# Shaping an antibody against a Mesorhizobium plasmid stabilization protein

The starting design is an antibody Fv modelled against the strands and neighbouring loops of a plasmid stabilization protein from an unclassified Mesorhizobium. All structures and changes in binding described here are computed, not measured.

Target: MKTIILSVSAARDLDNLPADIREQVSEGLIAYAVTGSGDVKRLSGRDGYRLRIGRYRVIFDEDRATILAIYIGKRETTTYSRP

Starting design: VH: EVQLVQSGAEVKKPGSSVKVSCKASGGTFSFHPISWVRQAPGQGLEWMGGILLILDTANYAQKFQGRVTITADESTSTAYMELSSLRSEDTAVYYCARGDGPLLRGIVSWGQGTLVTVSS VL: NFMLTQPHSVSESPGKTVTISCTRSSGSIGDGYVYWYQQRPGSAPTTVIYRDDNRPSGVPDRFSGSIDSSSNSASLTISGLKTEDEADYYCQSSDSSLRILVFGGGTKLTVL

Predicted structure:
Amino acid sequence: MKTIILSVSAARDLDNLPADIREQVSEGLIAYAVTGSGDVKRLSGRDGYRLRIGRYRVIFDEDRATILAIYIGKRETTTYSRP
Amino acid sequence: EVQLVQSGAEVKKPGSSVKVSCKASGGTFSFHPISWVRQAPGQGLEWMGGILLILDTANYAQKFQGRVTITADESTSTAYMELSSLRSEDTAVYYCARGDGPLLRGIVSWGQGTLVTVSS
Amino acid sequence: NFMLTQPHSVSESPGKTVTISCTRSSGSIGDGYVYWYQQRPGSAPTTVIYRDDNRPSGVPDRFSGSIDSSSNSASLTISGLKTEDEADYYCQSSDSSLRILVFGGGTKLTVL
Repeated sequence: MKTIILSVSAARDLDNLPADIREQVSEGLIAYAVTGSGDVKRLSGRDGYRLRIGRYRVIFDEDRATILAIYIGKRETTTYSRP
Repeated sequence: EVQLVQSGAEVKKPGSSVKVSCKASGGTFSFHPISWVRQAPGQGLEWMGGILLILDTANYAQKFQGRVTITADESTSTAYMELSSLRSEDTAVYYCARGDGPLLRGIVSWGQGTLVTVSS
Repeated sequence: NFMLTQPHSVSESPGKTVTISCTRSSGSIGDGYVYWYQQRPGSAPTTVIYRDDNRPSGVPDRFSGSIDSSSNSASLTISGLKTEDEADYYCQSSDSSLRILVFGGGTKLTVL
């Protein structure tokens, strides 16, 4: 089980989601932190990973005991072009 | 290539404060933690604290809590370390250091160091 | 918090292999990545190993890092020792919550 940390940007992204989507994304991120299961791929051309949850994705970095959520956005956005 | 360039050497009296700057070039400044590490003459490396702009927080070693303040100016890509109530045992070389990724885990780039001498 | 213990000094002849240990006092060595720094006299440290066993660009492949969970330690191994390897070496890890960095006390490597 890993601890989830939100960047300032990811916390804002999460707060800006509609309530049902915010719950869905939060539950998906928690499930990944607990079980290691999820639709995860390494990002192309940069450090980090993306976890897909429905139409949304969490851009994150991961250490042995910690997950840092960096951005949260829709697949149609250029979310992973952000630093 | 990331480069960290620190301000010049300082001579200080006991009881005063010193503020050392660290200008970063290359990469995204706010993404990586900046740590401050000191080394007294003939001694080892000692972590003082670090700033994690991605989390909007600064963390300090217990030994320095209350005496050290670490800040950053994103517009100039510059981090600062201020150490107050200086004593002779604070004589050391002070390094800024840039983290490996966005988490406080380890260091991959080092500044050149800033000698701070505290003497009466 | 925990401590990282290194031998104060090690020495070995050119061409030989040396291993510098870094033992964690409490918790698991695997709770955080281990980094190794080289510091030549009068110079700033440089990173020679990151995230347990990776070399930055420009660091020779004769430098390697490893983790031994059974002894709760990390090791820096330098093979084919050269006189320019004479330096102080520091290990470093972080706590499991990633709030602090902890340095070992340092090891002076002498190449005889």

Numbering runs sequentially along each chain. Antibody residues are marked VH or VL, and all others belong to the target.

VH CDR1 and CDR2 cover target Ile5, Leu68 and Ile70, while VH CDR3 reaches the acidic Asp61 and Asp63. Alongside, VL Asp52 forms a salt bridge with Arg64. Each mutant is built on the working design, the best so far, and compared with it.

## 1. VH p.Pro102Ala

VH Pro102, in CDR3, rests against Asp61 and Leu68. With alanine, predicted affinity rises sharply, and this becomes the working design.

The new residue's backbone hydrogen-bonds to Asp61, plausibly because alanine has the amide hydrogen that proline lacks. Other VH residues gain contacts with Asp47, Glu62 and Leu68, although VH Arg105 loses its salt bridge to Asp63.

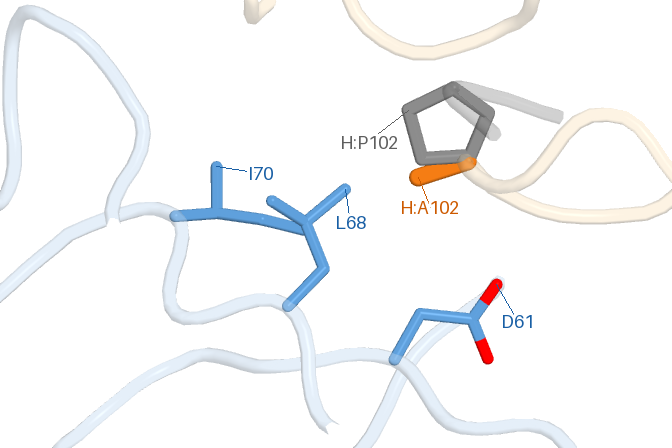
VH p.Pro102Ala, with the old side chain gray, the new one orange, and target Asp61, Leu68 and Ile70 blue. In every panel, a dashed line is a polar contact in that particular model; only those that persist from model to model count as bonds in the text.

## 2. VH p.Phe31Tyr

In CDR1, VH Phe31 touches Asp47 and Ile70. The mutant scores above the working design and replaces it.

Tyrosine keeps both contacts and adds Pro83. Elsewhere, VH Leu103 gains Thr66 and VH Ile54 loses Leu68. A ring with a polar tip probably suits this partly acidic, partly hydrophobic patch.

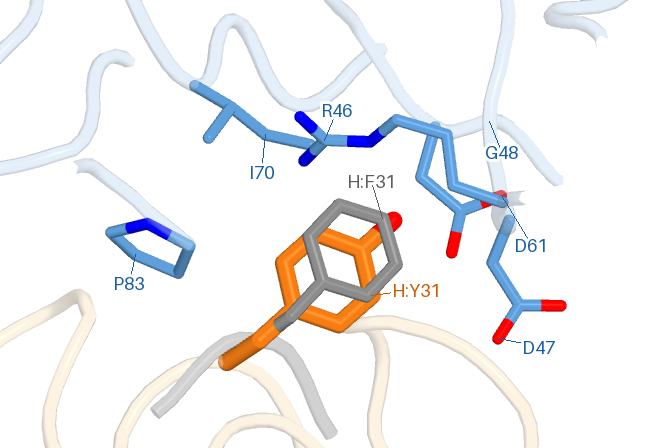
VH p.Phe31Tyr with target Asp47, Ile70 and Pro83.

## 3. VH p.Leu55Trp

VH Leu55, in CDR2, lies against Ile5 and Leu68. Tryptophan is predicted to impair binding severely, so leucine stays.

The mutant cannot be placed reliably on the target. The bulky indole may simply not fit against these strands.

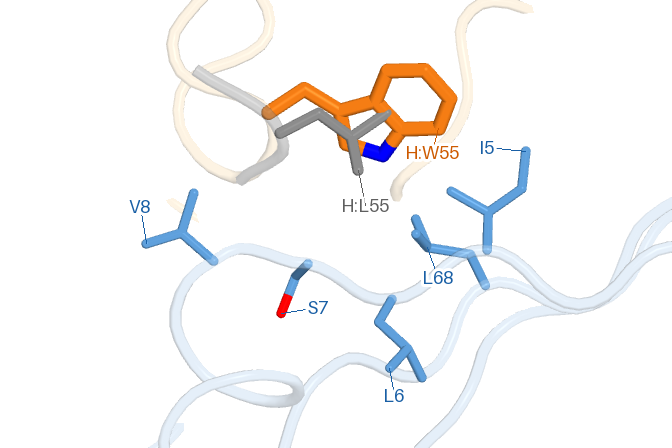
VH p.Leu55Trp with target Ile5 and Leu68.

## 4. VH p.Thr28Asp/p.Ser30Arg

VH Thr28 contacts Pro83, which VH Ser30 only grazes. Predicted affinity is essentially unchanged, and the pair is not kept.

The aspartate finds no stable partner and the arginine just brushes Val8, suggesting that these positions are peripheral.

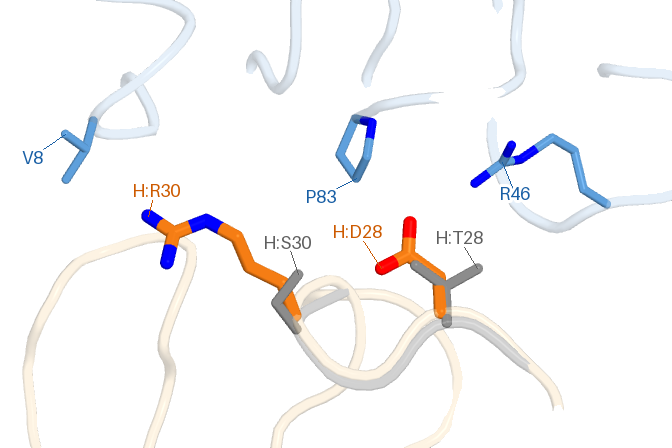
VH p.Thr28Asp/p.Ser30Arg with target Val8, Arg46 and Pro83.

## 5. VH p.Tyr31Met

VH Tyr31 sits against Asp47, Ile70 and Pro83. The modelled interface deteriorates with methionine, and tyrosine is retained.

Methionine touches Ile70 and Tyr80 but leaves Asp47 and Pro83, while VL Tyr33 and VL Asp52 both lose Arg64. A flexible chain may brace the complex less well than a ring.

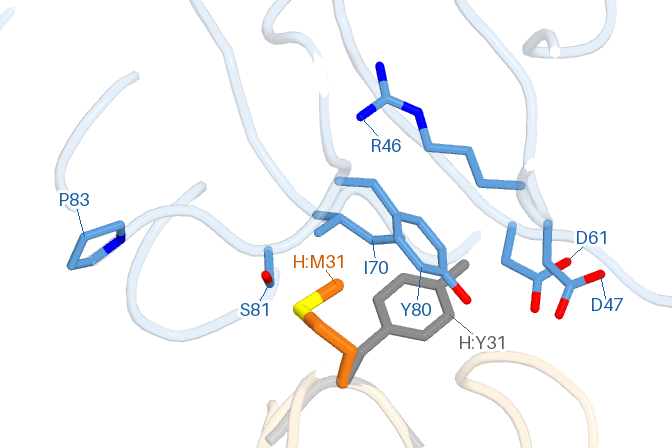
VH p.Tyr31Met with target Asp47, Ile70, Tyr80 and Pro83.

## 6. VH p.His32Tyr/p.Arg105Lys

VH His32 scarcely reaches Asp47. VH Arg105 forms a salt bridge with Asp61 and a hydrogen bond to the Glu62 backbone. Together, the substitutions are expected to enhance affinity, and both are carried forward.

Tyrosine lies against Asp47 and hydrogen-bonds to it, while lysine preserves arginine's interactions and also touches Asp63. VH Asp100 no longer sits close to the like-charged Asp47, though VL Gly30 loses a backbone hydrogen bond to Arg64. A better match to the acidic surface is a likely explanation, but neither substitution can be credited alone.

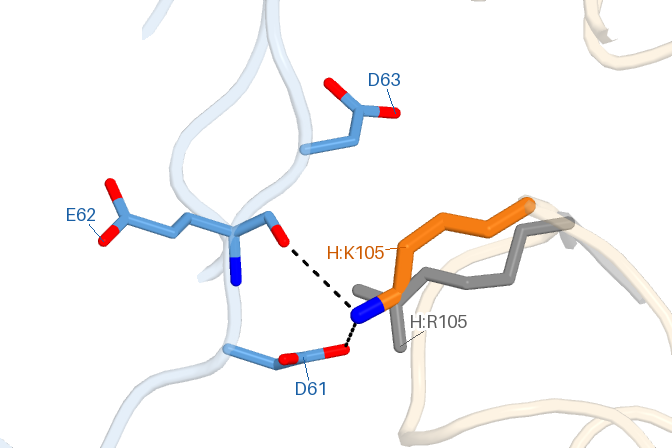
VH p.Arg105Lys with target Asp61, Glu62 and Asp63.

## 7. VH p.Tyr32His / VL p.Tyr33Arg

VH Tyr32 hydrogen-bonds to Asp47, and VL Tyr33 leans on Asp63 and Arg64. This mutant scores far below the working design and is dropped.

Histidine touches Asp47 without the hydrogen bond, arginine makes no lasting contact, and the VL Asp52 salt bridge to Arg64 disappears. Either tyrosine's removal could be responsible.

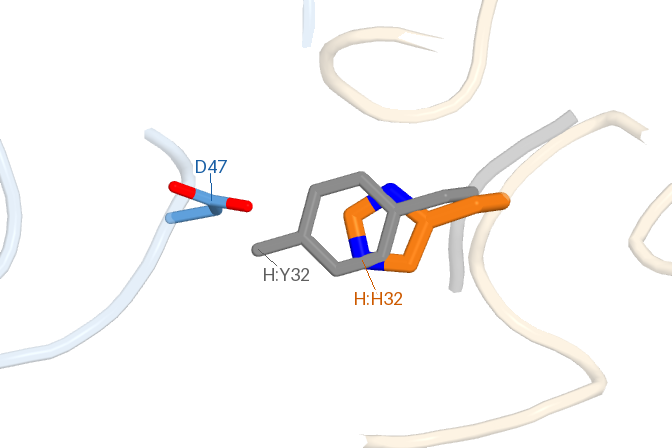
VH p.Tyr32His with target Asp47.

## 8. VH p.Ala102Val

VH Ala102 touches Asp61 and bonds to it through the backbone. Predicted affinity falls steeply with valine, so alanine remains.

Valine keeps the bond and adds contacts with Leu68 and Ile70. However, VH Tyr31 loses its packing against Asp47, and VH Asp100 comes close to that like charge. The branched side chain may gain local contact by disturbing its neighbours.

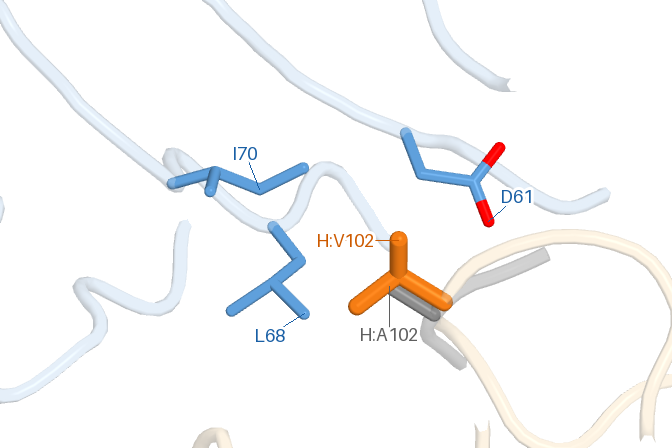
VH p.Ala102Val with target Asp61, Leu68 and Ile70.

## 9. VH p.Tyr32Arg / VL p.Ser96Met

Both original residues make hydrogen bonds, VH Tyr32 to Asp47 and VL Ser96 to Asp63. The pair is expected to reduce affinity greatly and is set aside.

Arginine forms a salt bridge with Asp47, but VH Tyr31 loses its packing there and VH Asp100 draws near. Methionine touches Asp63 and Ala65 without serine's hydrogen bond. The new charge pair apparently cannot offset the combined losses.

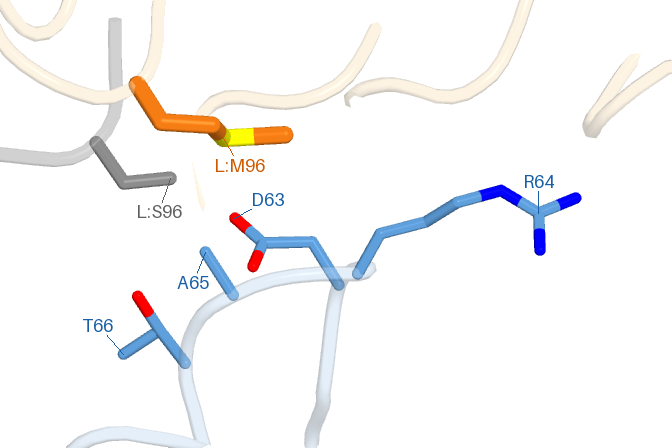
VL p.Ser96Met with target Asp63 and Ala65.

## 10. VH p.Ala102Ile

Isoleucine replaces VH Ala102, whose partner is Asp61. The mutant scores below the working design, which stands.

The backbone bond survives and VH Arg98 gains a salt bridge to Asp47, but VH Tyr31 and VH Tyr32 lose their hydrogen bonds to that residue. Branching again seems to unsettle CDR1, although size alone cannot explain why valine fares worse.

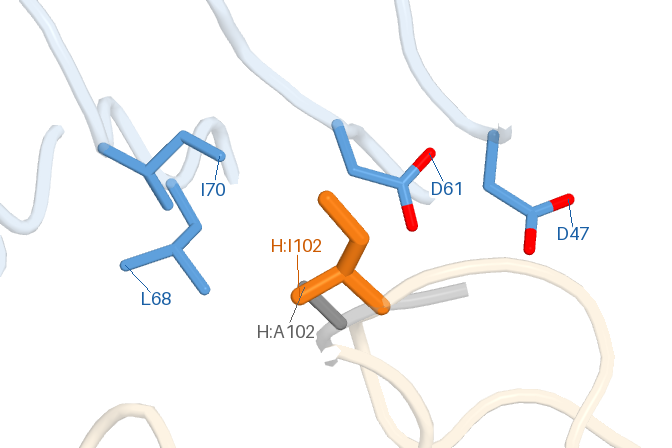
VH p.Ala102Ile with target Asp47, Asp61, Leu68 and Ile70.

## 11. VH p.Asp100Glu / VL p.Gly32Phe

VH Asp100 lightly touches Asp61, as VL Gly32 does Arg64. These substitutions are predicted to impair binding and are not adopted.

Both new residues remain at the fringe, and the contacts do not explain the result.

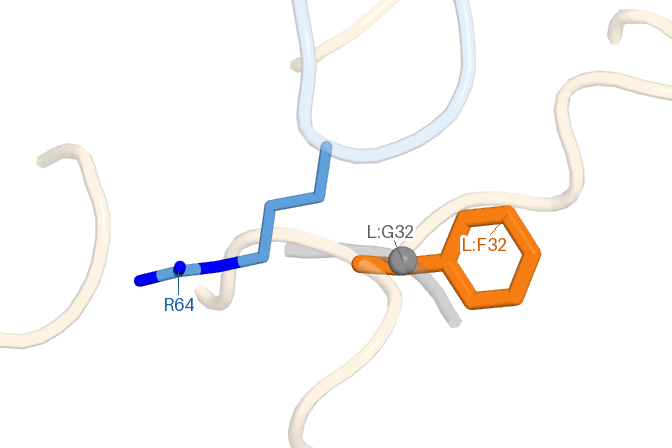
VL p.Gly32Phe with target Arg64.

## 12. VH p.Leu103Gly

VH Leu103 nestles among Asp61, Glu62, Asp63, Thr66 and Leu68, with its backbone hydrogen-bonded to Asp61. With glycine, the modelled interface deteriorates badly, and leucine is kept.

Only faint contacts with Asp61 and Leu68 remain here, and VH Tyr31 lets go of Asp47. Removing the side chain probably leaves a gap and loosens the loop.

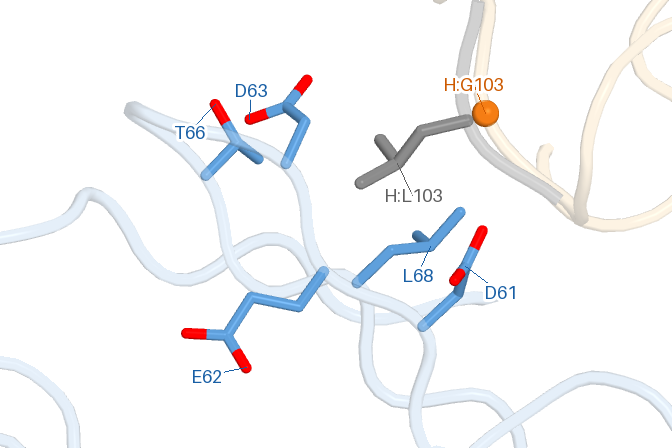
VH p.Leu103Gly with target Asp61, Thr66 and Leu68.

## 13. VH p.Leu103Phe / VL p.Gly32Thr

VH Leu103 spans the strands bearing Asp61 and Leu68, while VL Gly32 skims Arg64. Predicted affinity falls a long way, and neither substitution is retained.

No dependable binding arrangement emerges. The ring may be too bulky for leucine's site, though threonine could contribute too.

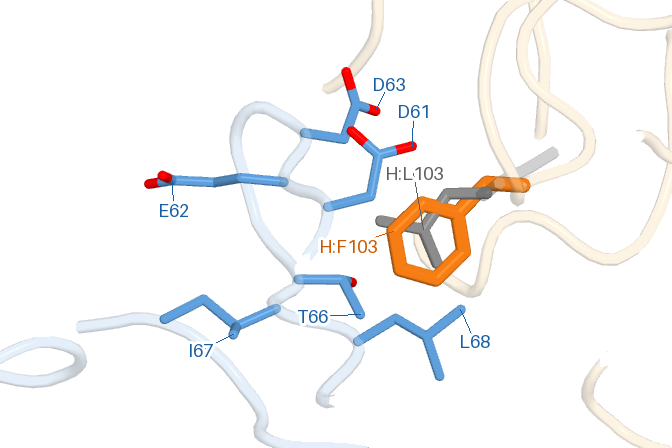
VH p.Leu103Phe with target Asp61, Thr66 and Leu68.

## 14. VL p.Gly32Asp/p.Arg99Ile

VL Gly32 and VL Arg99 make glancing contact with Arg64 and Ile5, respectively. The mutant scores far below the working design and is discarded.

Aspartate forms no salt bridge with Arg64, and isoleucine has no steady partner. VL Gly30 regains its bond to Arg64, but VH Leu103 loses its bond to Asp61 and VL Tyr33 leaves Asp63. Changes at the rim appear to reach the centre.

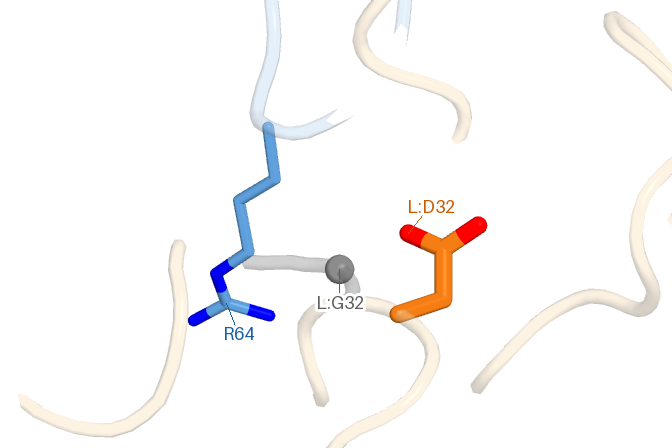
VL p.Gly32Asp with target Arg64.

## 15. VH p.Leu103Gln

Glutamine replaces VH Leu103, which contacts Asp61 through Asp63, Thr66 and Leu68. The substitution is expected to reduce affinity substantially, so leucine stays.

Glutamine keeps the backbone bond and the Leu68 contact, and hydrogen-bonds to Thr66, but no longer packs along Asp61 through Asp63. An extra polar bond seems a poor exchange for leucine's hydrophobic fit.

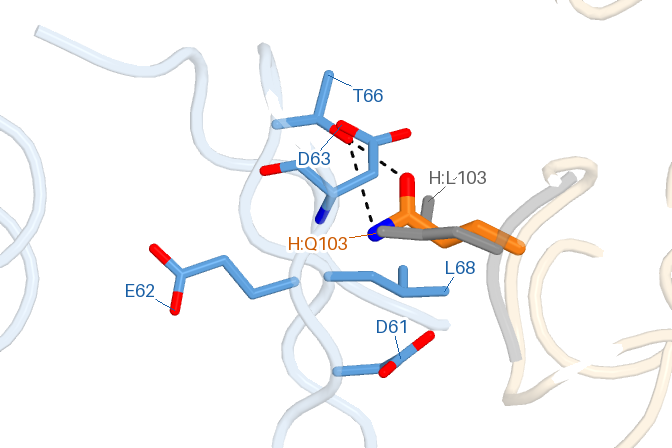
VH p.Leu103Gln with target Asp61, Thr66 and Leu68.

## What this target wants

The best design carries VH p.Phe31Tyr/p.His32Tyr/p.Pro102Ala/p.Arg105Lys. It scores far above the start, and its interface is predicted with confidence.

Final design: VH: EVQLVQSGAEVKKPGSSVKVSCKASGGTFSYYPISWVRQAPGQGLEWMGGILLILDTANYAQKFQGRVTITADESTSTAYMELSSLRSEDTAVYYCARGDGALLKGIVSWGQGTLVTVSS VL: NFMLTQPHSVSESPGKTVTISCTRSSGSIGDGYVYWYQQRPGSAPTTVIYRDDNRPSGVPDRFSGSIDSSSNSASLTISGLKTEDEADYYCQSSDSSLRILVFGGGTKLTVL

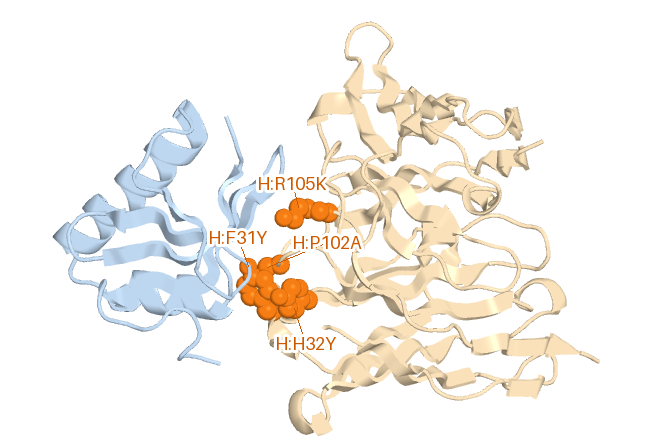
The final complex, with the target pale blue, the antibody pale orange and the side chains that differ from the start as orange spheres.

The predictions favor a VH CDR3 anchored on Asp61, with a small alanine at VH 102 and leucine at VH 103 both bonding through their backbones, and a positive side chain at VH 105. They also favor tyrosines at VH 31 and VH 32 to hydrogen-bond with Asp47, although the latter's gain is seen only alongside VH Lys105.

Around this core, the preferred model keeps VH Ile54 and VH Leu55 on the hydrophobic strand residues, and VL Tyr33, VL Asp52 and VL Ser96 around Asp63 and Arg64. The VL evidence is less direct, since no VL substitution is tested alone.

The predictions argue against proline or branched residues at VH 102, glycine or glutamine at VH 103, methionine at VH 31 and tryptophan at VH 55. Every pair that replaces VL Gly32 also scores lower. In these models, a new contact tends not to pay if it disturbs the network around Asp47 and Asp61.